# A nanobody against a Methylobacterium DUF6894 protein

The starting design was a 123-residue nanobody directed at a DUF6894 domain-containing protein from Methylobacterium. Structures and effects on binding alike were computed, not measured.

Target: MGARRYRFHCTDGRDAVFDLSGRLVQRERDLRGFAEQAARALMRGGDAHDAWVGWAVDVYDPLGRRRMTLPFADVPREGR

Starting nanobody: QVQLQESGGGLVQPGGSLRLSCAASGDFDSISFVGWYRQAPGHQRELVAVKASGGRTDYTESVKGRFTISRDNARKMVYLQMNSLKPEDTAVYYCNAEKYRRYISDDDEYNYWGQGTQVTVSS

Co-folded model of the target and the binder:
């Protein structure tokens, strides 16, 4: 019905970039696209590609339940 | 498999300081993320501070510069140092610990909570 606030935390299980503000997402099918954006933004601004081994985006709904995990390795190159 | 117990809450005047402690028992070394949440009467529980085992921390905006989360693995402790306390910081504070598991969709299996400690800021 309305947009819900999801949080997109990036982590390798040891370190993390936390998304405390979250993002309003209108449709659940759009979650993957936002998760891909979060991963790309971090990899683009970060160190060498090897630095992201084991990293993934963990997506949480407003109730704190994990809705998906997107490994950085599974993020499509350009345009996906 | 991890039990958490908070302590250190109490009554303090505005501008004062408190240090909350969270004692862990069980398999604390497997915990990837520790945090503090708080809940005031009539409000939802909100995140206050979080720390990853790799060292990164973050804080909700209203406590940045005033609160510091820390973790002591040898003593199995999590701390929240609270400085420059304000009446709006009044709440029950909860310690949280989470194990990291890829492909796990149920938070209850890897997400542990203490019973809470009351912090009251009033003159």
């Amino acid at each position: 019905m309305g947009a819900r606030r999801y949080r997109f935390h990036c982590t390798d299980g040891r370190d993390a970039v936390f998304d405390l503000s979250g993002r309003l997402v209108q449709r659940e099918r759009d979650l993957r696209g936002f998760a891909e954006q979060a991963a790309r933004a971090l990899m683009r601004g970060g160190d060498a590609h090897d630095a992201w081994v084991g990293w993934a985006v963990d997506v949480y709904d407003p109730l704190g339940r994990r809705r998906m995990t997107l490994p950085f390795a599974d993020v499509p190159r350009e345009g996906r | 498999q991890v039990q958490l117990q908070e302590s250190g809450g109490g009554l303090v005047q505005p501008g004062g300081s408190l240090r909350l402690s969270c004692a862990a028992s069980g398999d604390f070394d497997s915990i990837s993320f520790v945090g503090w949440y708080r809940q005031a009467p009539g409000h939802q529980r909100e995140l206050v501070a979080v720390k990853a085992s790799g060292g990164r921390t973050d804080y909700t905006e209203s406590v940045k510069g005033r609160f510091t989360i820390s973790r002591d693995n040898a003593r199995k402790m999590v701390y929240l140092q609270m400085n420059s306390l304000k009446p709006e910081d009044t709440a029950v504070y909860y310690c949280n610990a989470e194990k990291y598991r890829r492909y796990i969709s149920d938070d209850d299996e890897y997400n542990y909570w203490g019973q809470g400690t009351q912090v009251t800021v009033s003159s």

Numbering runs sequentially along each chain, without an antibody scheme. CDR1 and CDR2 lay along the target's Gly13–Phe18 stretch, with binder Phe33, Val50, Ala52 and Asp58 gathered around target Phe18. Framework Leu47 rested on target Leu20. In CDR3, Tyr100 covered target Thr11–Gly13, while Glu98 hydrogen-bonded to target Tyr60 and formed a salt bridge with target Arg66. Each step altered the incumbent, the best design so far, and all substitutions refer to the binder.

## CDR1 and CDR2 around the Gly13 loop

Step 1, Ala52→Tyr, ranked far lower than the start. The small CDR2 alanine had fitted against target Asp15 and Phe18, and the variant could not be placed reliably on the target. An aromatic ring probably needed more room than this spot offered.

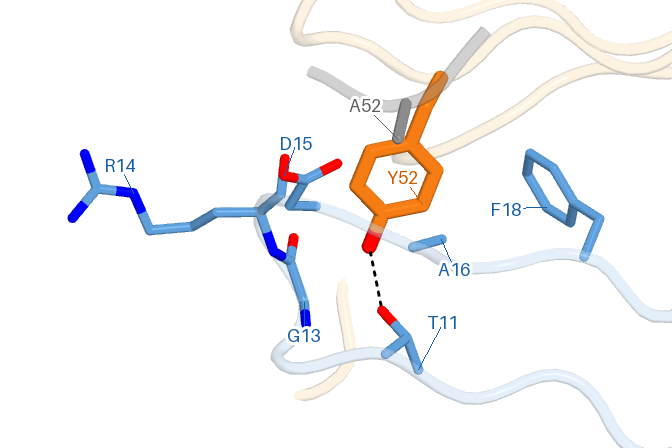
Ala52→Tyr near target Asp15 and Phe18, with the old side chain gray, the new one orange and target residues blue. Dashes in these pictures mark polar contacts in a single prediction; some don't hold up in repeat predictions, and the text doesn't count them.

Step 2, Ser32→Asn, increased predicted affinity and became the incumbent. Both CDR1 residues hydrogen-bonded to the backbone of target Gly13, but the surroundings shifted. Binder Leu47 reached target Arg7, and binder Tyr100 traded its contact with target Asp12 for packing and a hydrogen bond with target Asp58. The longer amide may have let the binder settle differently.

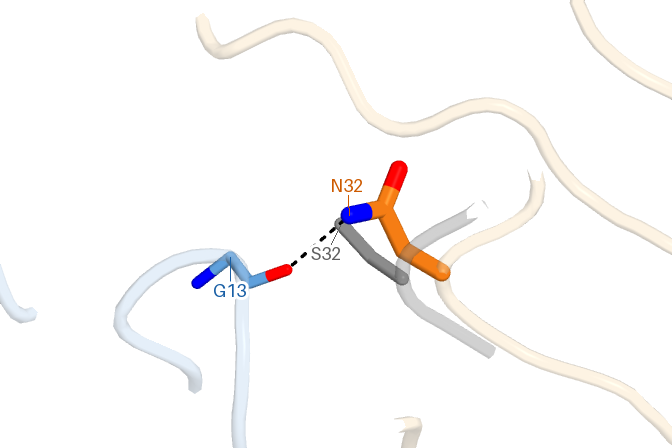
Ser32→Asn beside target Gly13.

## CDR3 beside Tyr60 and Arg66

Step 3, Glu98→Asp + Glu109→Asp, ranked lower. Glu98 had packed against target Tyr60 and hydrogen-bonded to it, whereas aspartate, one methylene shorter, only grazed Tyr60 and Arg66. Position 109, also in CDR3, had no lasting target contact in either form.

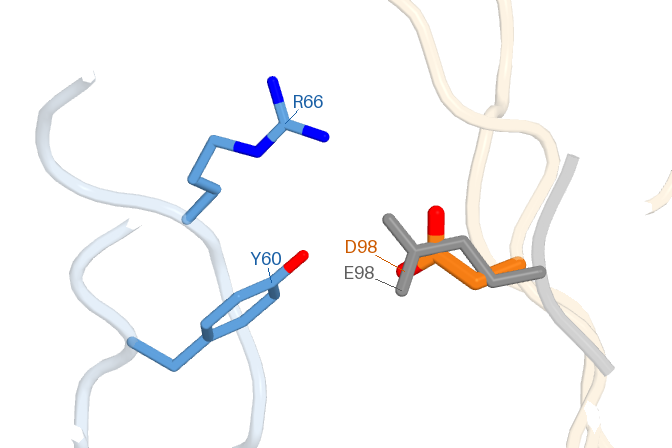
Glu98→Asp with target Tyr60 and Arg66.

In step 4, Glu98→Asp + Lys99→Pro, predicted affinity decreased. Asp98 kept the hydrogen bond to target Tyr60 but not the packing. Neither residue at 99 engaged the target, yet binder Arg102 lost its hold on target Thr69, perhaps because proline constrained the loop.

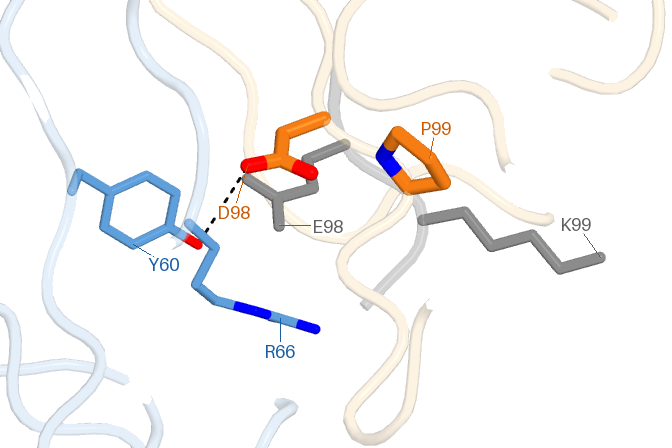
Glu98→Asp + Lys99→Pro with target Tyr60 and Arg66.

Step 5, Asn32→Ser + Glu98→Asp, was expected to give a weaker binder. Serine still bonded to target Gly13, while Asp98 made no persistent contact. The pair undid an earlier gain, so the aspartate's share was unclear, but its repeatedly poorer contact with target Tyr60 suggested that glutamate's length mattered.

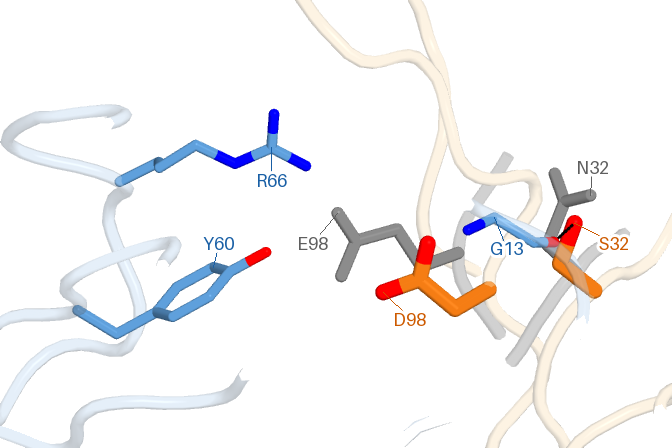
Asn32→Ser + Glu98→Asp with target Gly13, Tyr60 and Arg66.

## The Thr11–Arg14 segment and neighbouring strands

Step 6, Ser53→Ala + Tyr100→Ser, ranked below the incumbent. Alanine kept the main-chain hydrogen bond to target Arg14 but lacked serine's side-chain bond. Ser100 gave up tyrosine's contacts with target Thr11, Gly13, Asp58 and Arg66, and binder Glu98 ended up near the like-charged target Asp58. Either truncation could have contributed.

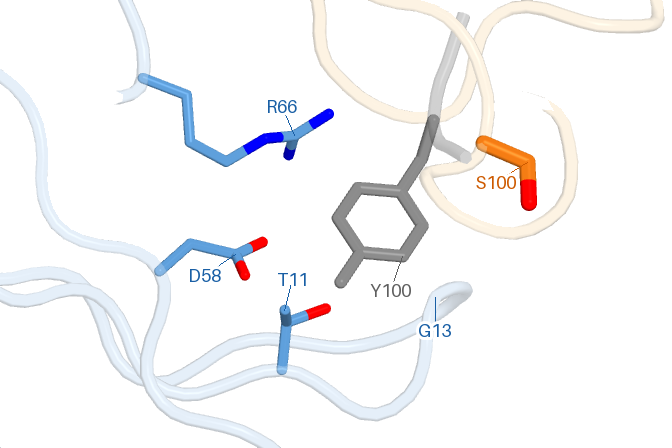
Tyr100→Ser with target Thr11, Gly13, Asp58 and Arg66.

Step 7, Asn32→Arg + Tyr100→Phe, left predicted affinity about the same, and the incumbent stayed. Arg32 only brushed target Gly13. Phe100, with no hydroxyl to bond to target Asp58, lay on target Asp12 and Gly13. Binder Arg102 gained a salt bridge to that Asp58 and a hydrogen bond to the target's Thr11 backbone, possibly offsetting the losses.

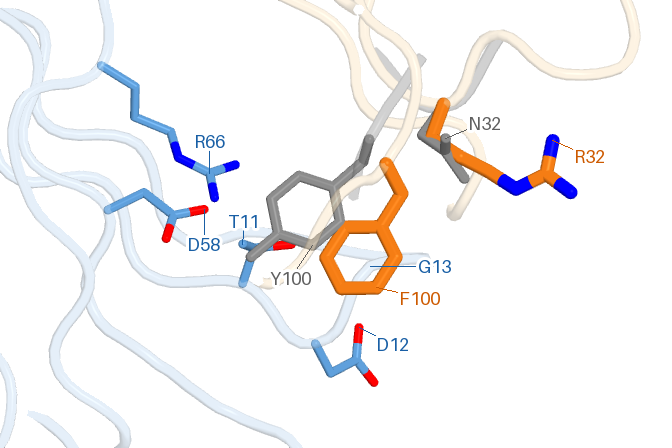
Asn32→Arg + Tyr100→Phe with target Thr11, Asp12, Gly13 and Asp58.

With step 8, Phe33→Trp + Tyr110→Ala, predicted affinity fell. Phe33 had spanned target Thr11, Gly13 and Phe18, but the bulkier tryptophan retained only Thr11. In CDR3, Ala110 lost tyrosine's packing on target Arg66, and Arg102 lost contacts with target Arg66 and Thr69. New packing elsewhere, including binder Trp113 on target Leu63, apparently did not compensate.

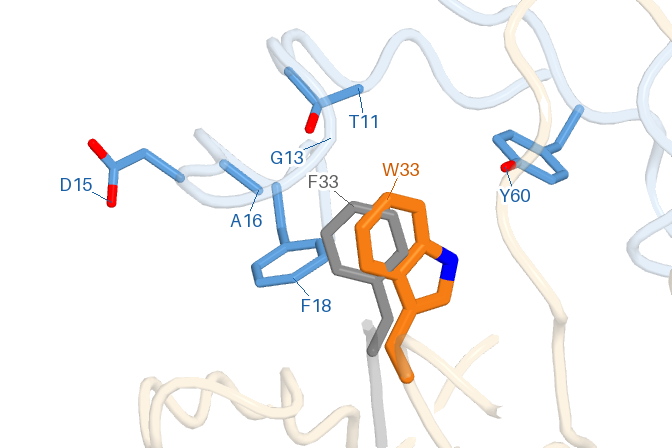
Phe33→Trp among target Thr11, Gly13 and Phe18.

Step 9, Ser53→Lys + Glu98→Ser, ranked far lower. No dependable bound arrangement emerged, so new contacts could not be read. Lysine put a long cation where serine had bonded to target Arg14, and Ser98 removed the carboxylate that met target Tyr60. Both were plausible liabilities.

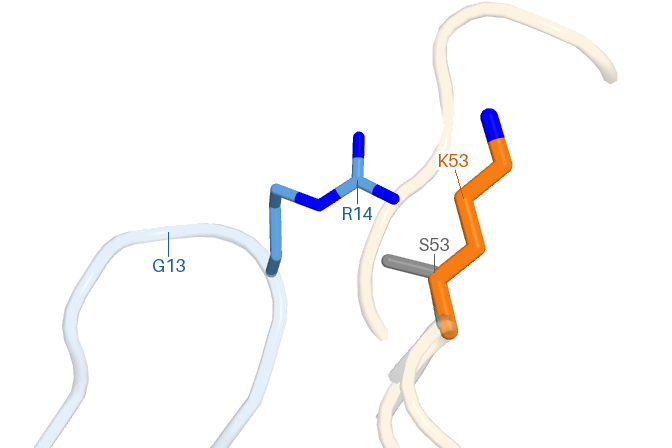
Ser53→Lys near target Gly13 and Arg14, with the variant laid onto the earlier design's pose.

Step 10, Phe33→Ile, was expected to bind more weakly. Isoleucine kept target Phe18 but lost Thr11 and Gly13. The hydrogen bonds from binder Asn32 to target Gly13 and from binder Tyr100 to target Asp58 also disappeared. Hydrophobicity alone seemed insufficient, and phenylalanine's particular size and flat shape probably suited this surface.

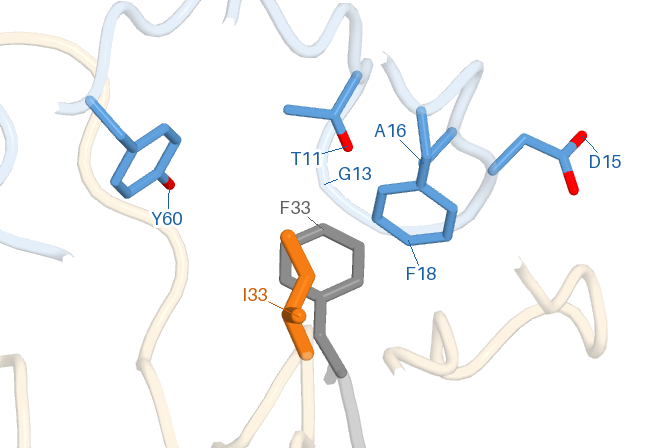
Phe33→Ile among target Thr11, Gly13 and Phe18.

Step 11, Glu98→Tyr + Arg102→His, decreased predicted affinity. Tyr98 hardly reached target Tyr60 or Arg66. Arg102 had packed on target Ala56 and Thr69 and hydrogen-bonded to target Gly54, Arg66 and Thr69, whereas histidine merely skimmed Arg66. Both positions lost contacts without replacing them.

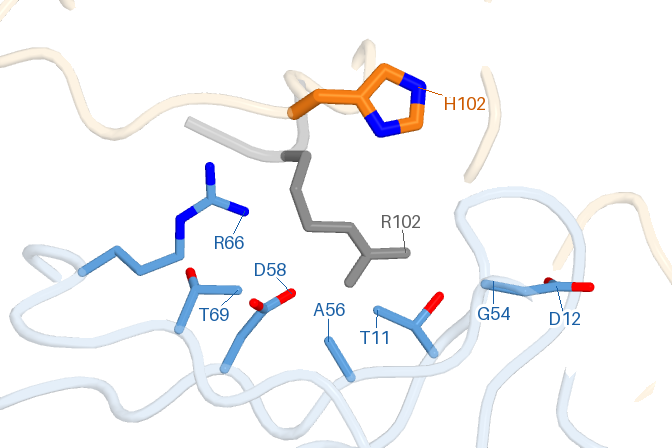
Arg102→His with target Gly54, Ala56, Arg66 and Thr69.

## CDR2 and its neighbours along Gly13–Phe18

Step 12, Arg56→Lys + Glu109→Asp, ranked higher, and both substitutions were carried forward. CDR2's Arg56 had engaged target Asp15 through packing, a backbone hydrogen bond and a salt bridge. Lysine instead lay against target Phe18, where its methylenes could cover the ring. Position 109 remained out of steady contact. The contacts did not clearly explain the gain, and neither substitution was tested alone.

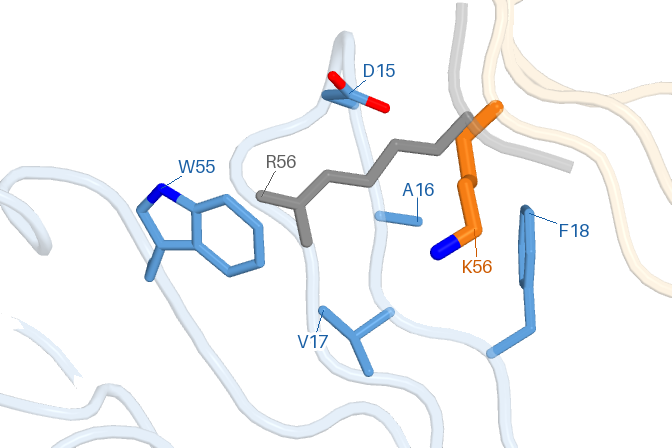
Arg56→Lys beside target Asp15 and Phe18.

In step 13, Val50→Asp + Arg101→Trp, predicted affinity dropped sharply. The variant had no trustworthy placement. Val50 had packed on target Phe18, where burying a carboxylate would likely be costly. Arg101 had bonded to target Arg66 through its backbone, which a bulky tryptophan might have displaced.

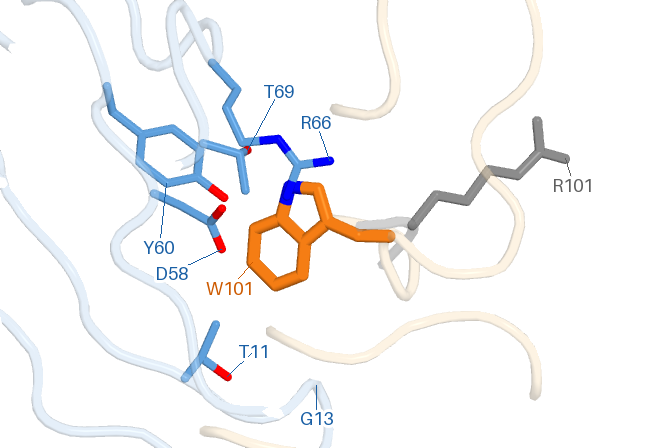
Arg101→Trp near target Tyr60, Arg66 and Thr69, with the variant laid onto the earlier design's pose.

Step 14, Phe33→Met + Ala52→Glu, was expected to be a much weaker binder. Methionine touched target Phe18 and Tyr60 but left Thr11 and Gly13. Glu52 kept Phe18, added packing on target Arg14 and Ala16, and hydrogen-bonded to the Arg14 backbone. Binder Lys56 gained a salt bridge to target Asp15. As with Ile33, however, binder Asn32 and Tyr100 lost their hydrogen bonds, suggesting that the new contacts came with a poorer overall fit.

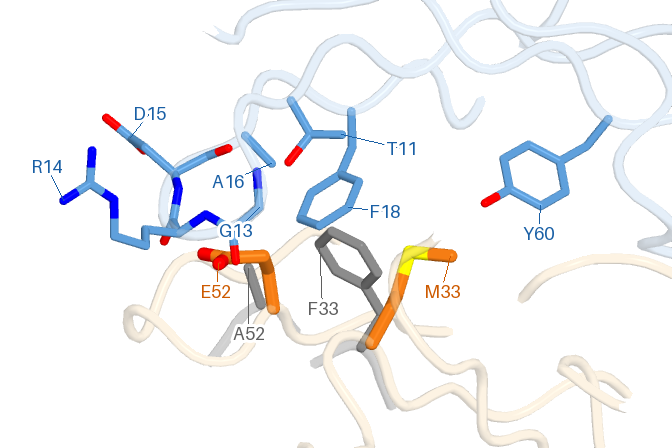
Phe33→Met + Ala52→Glu with target Thr11, Gly13, Arg14, Phe18 and Tyr60.

Step 15, Ser53→Asn, ranked far below the incumbent. By now Ser53 only lightly touched target Gly13 and Arg14, as did asparagine. Nearby, binder Asn32 lost its hydrogen bond to Gly13, Phe33 slipped off Gly13, and Tyr100 left target Thr11. Binder Arg101 also approached the like-charged target Arg66. The larger side chain may have disturbed how the loops sat.

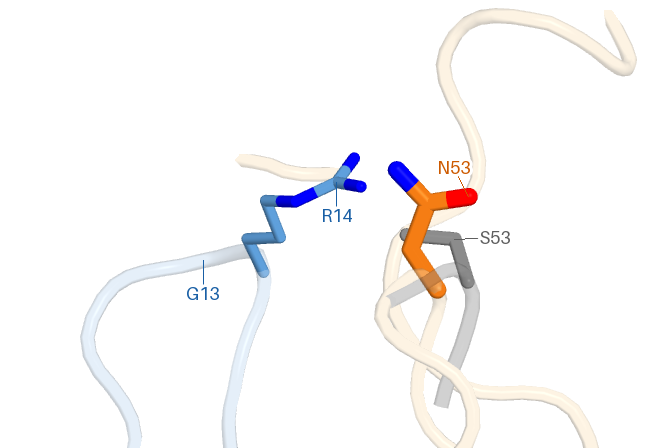
Ser53→Asn beside target Gly13 and Arg14.

Step 16, Asn32→Asp, ranked about level and was not kept. Aspartate cannot donate a hydrogen bond as the amide can, and it made only glancing contact with target Gly13. That bond therefore appeared dispensable on its own.

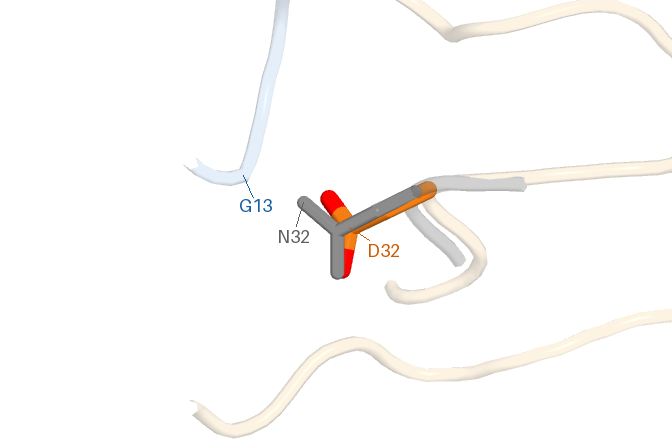
Asn32→Asp beside target Gly13.

Step 17, Ser53→Asp + Ile104→Pro, lowered predicted affinity. Asp53 packed on target Arg14 and made a main-chain hydrogen bond with it, but binder Asn32 lost its bond to target Gly13. In CDR3, proline rested on target Arg66 as isoleucine had. The contacts offered no clear explanation.

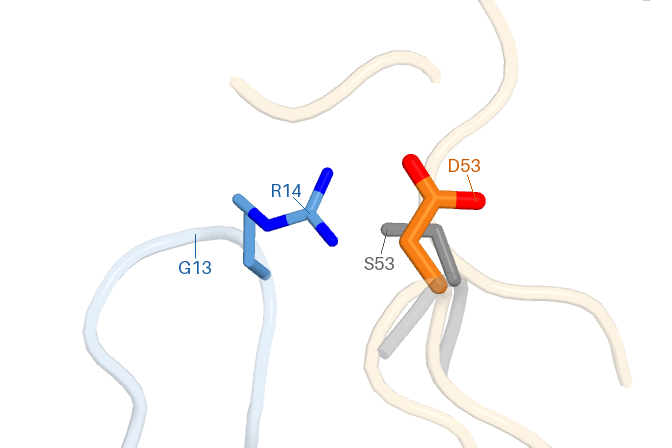
Ser53→Asp beside target Gly13 and Arg14.

Step 18, Lys56→Tyr + Arg101→Glu, brought a large decrease in predicted affinity. Tyrosine kept target Phe18 and added Ala16, while Glu101 preserved the backbone bond to target Arg66. Binder Asp58 came off Phe18, however, and binder Tyr103 off target Thr69. The ring may have crowded its neighbour, or the charge reversal may have shifted CDR3.

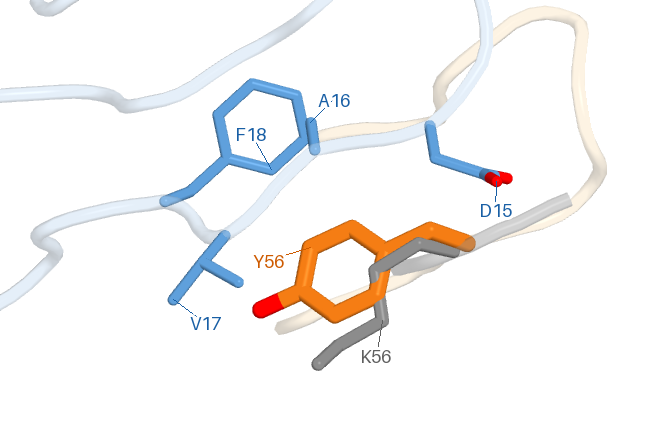
Lys56→Tyr beside target Ala16 and Phe18.

## CDR3 across Asp58 and Pro71

Step 19, Tyr100→Arg + Arg102→Phe, ranked higher and became the incumbent. Arg100 kept the packing on target Thr11 and replaced tyrosine's hydrogen bond to target Asp58 with a salt bridge, despite lying near the positive target Arg66. Phe102 gave up arginine's contacts with target Gly54, Ala56 and Thr69 and packed on Pro71, a natural partner for an aromatic ring. Binder Ile104 spread onto target Arg67 and Met68, though binder Phe33, Tyr103 and Tyr110 lost some contact. Charge pairing and nonpolar packing may both have helped, but their shares could not be separated.

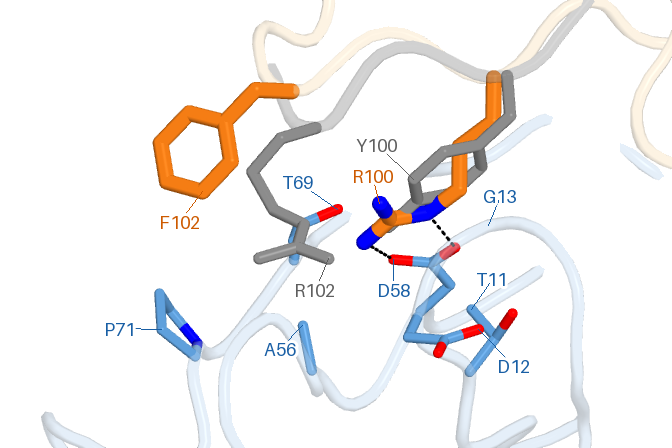
Tyr100→Arg + Arg102→Phe with target Thr11, Asp58, Thr69 and Pro71.

## The resulting interface

The best design combined Ser32→Asn, Arg56→Lys, Tyr100→Arg, Arg102→Phe and Glu109→Asp. It ranked far higher than the start, and its interface was predicted with confidence.

Final nanobody: QVQLQESGGGLVQPGGSLRLSCAASGDFDSINFVGWYRQAPGHQRELVAVKASGGKTDYTESVKGRFTISRDNARKMVYLQMNSLKPEDTAVYYCNAEKRRFYISDDDDYNYWGQGTQVTVSS

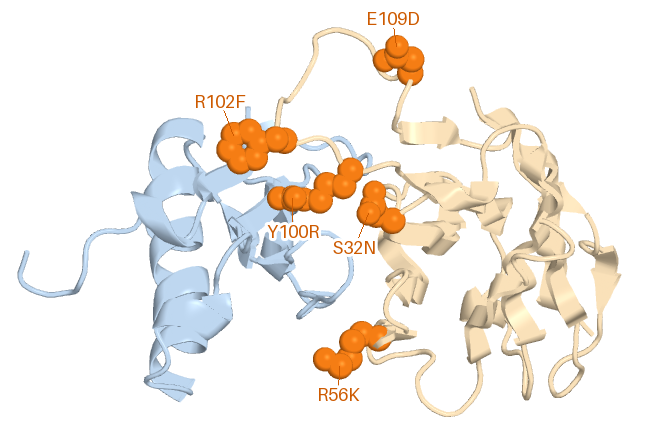
The whole final complex, with the target pale blue, the binder pale orange and side chains that differ from the start as orange spheres.

The predictions favored a close, largely nonpolar fit around target Phe18, with phenylalanine at binder position 33, valine at 50 and alanine at 52, and with Leu47 covering target Arg7 and Leu20. Along the target's Gly13–Arg14 backbone, they favored serine at 53 and asparagine at 32, where aspartate was also tolerated. Lysine at 56 was favored only as part of a pair.

In CDR3, the predictions favored a full-length glutamate at 98 to reach target Tyr60 and Arg66. They also favored a long cation at 100 for target Asp58, together with an aromatic ring at 102 for target Pro71. Arg101's backbone and Ile104 held the target's Arg66–Met68 stretch.

The clearest changes to avoid were tyrosine at 52, asparagine at 53 and isoleucine at 33, each of which lowered predicted affinity alone. Paired substitutions also argued, less directly, against replacing Glu98 or Arg101 and against placing a charge at 50.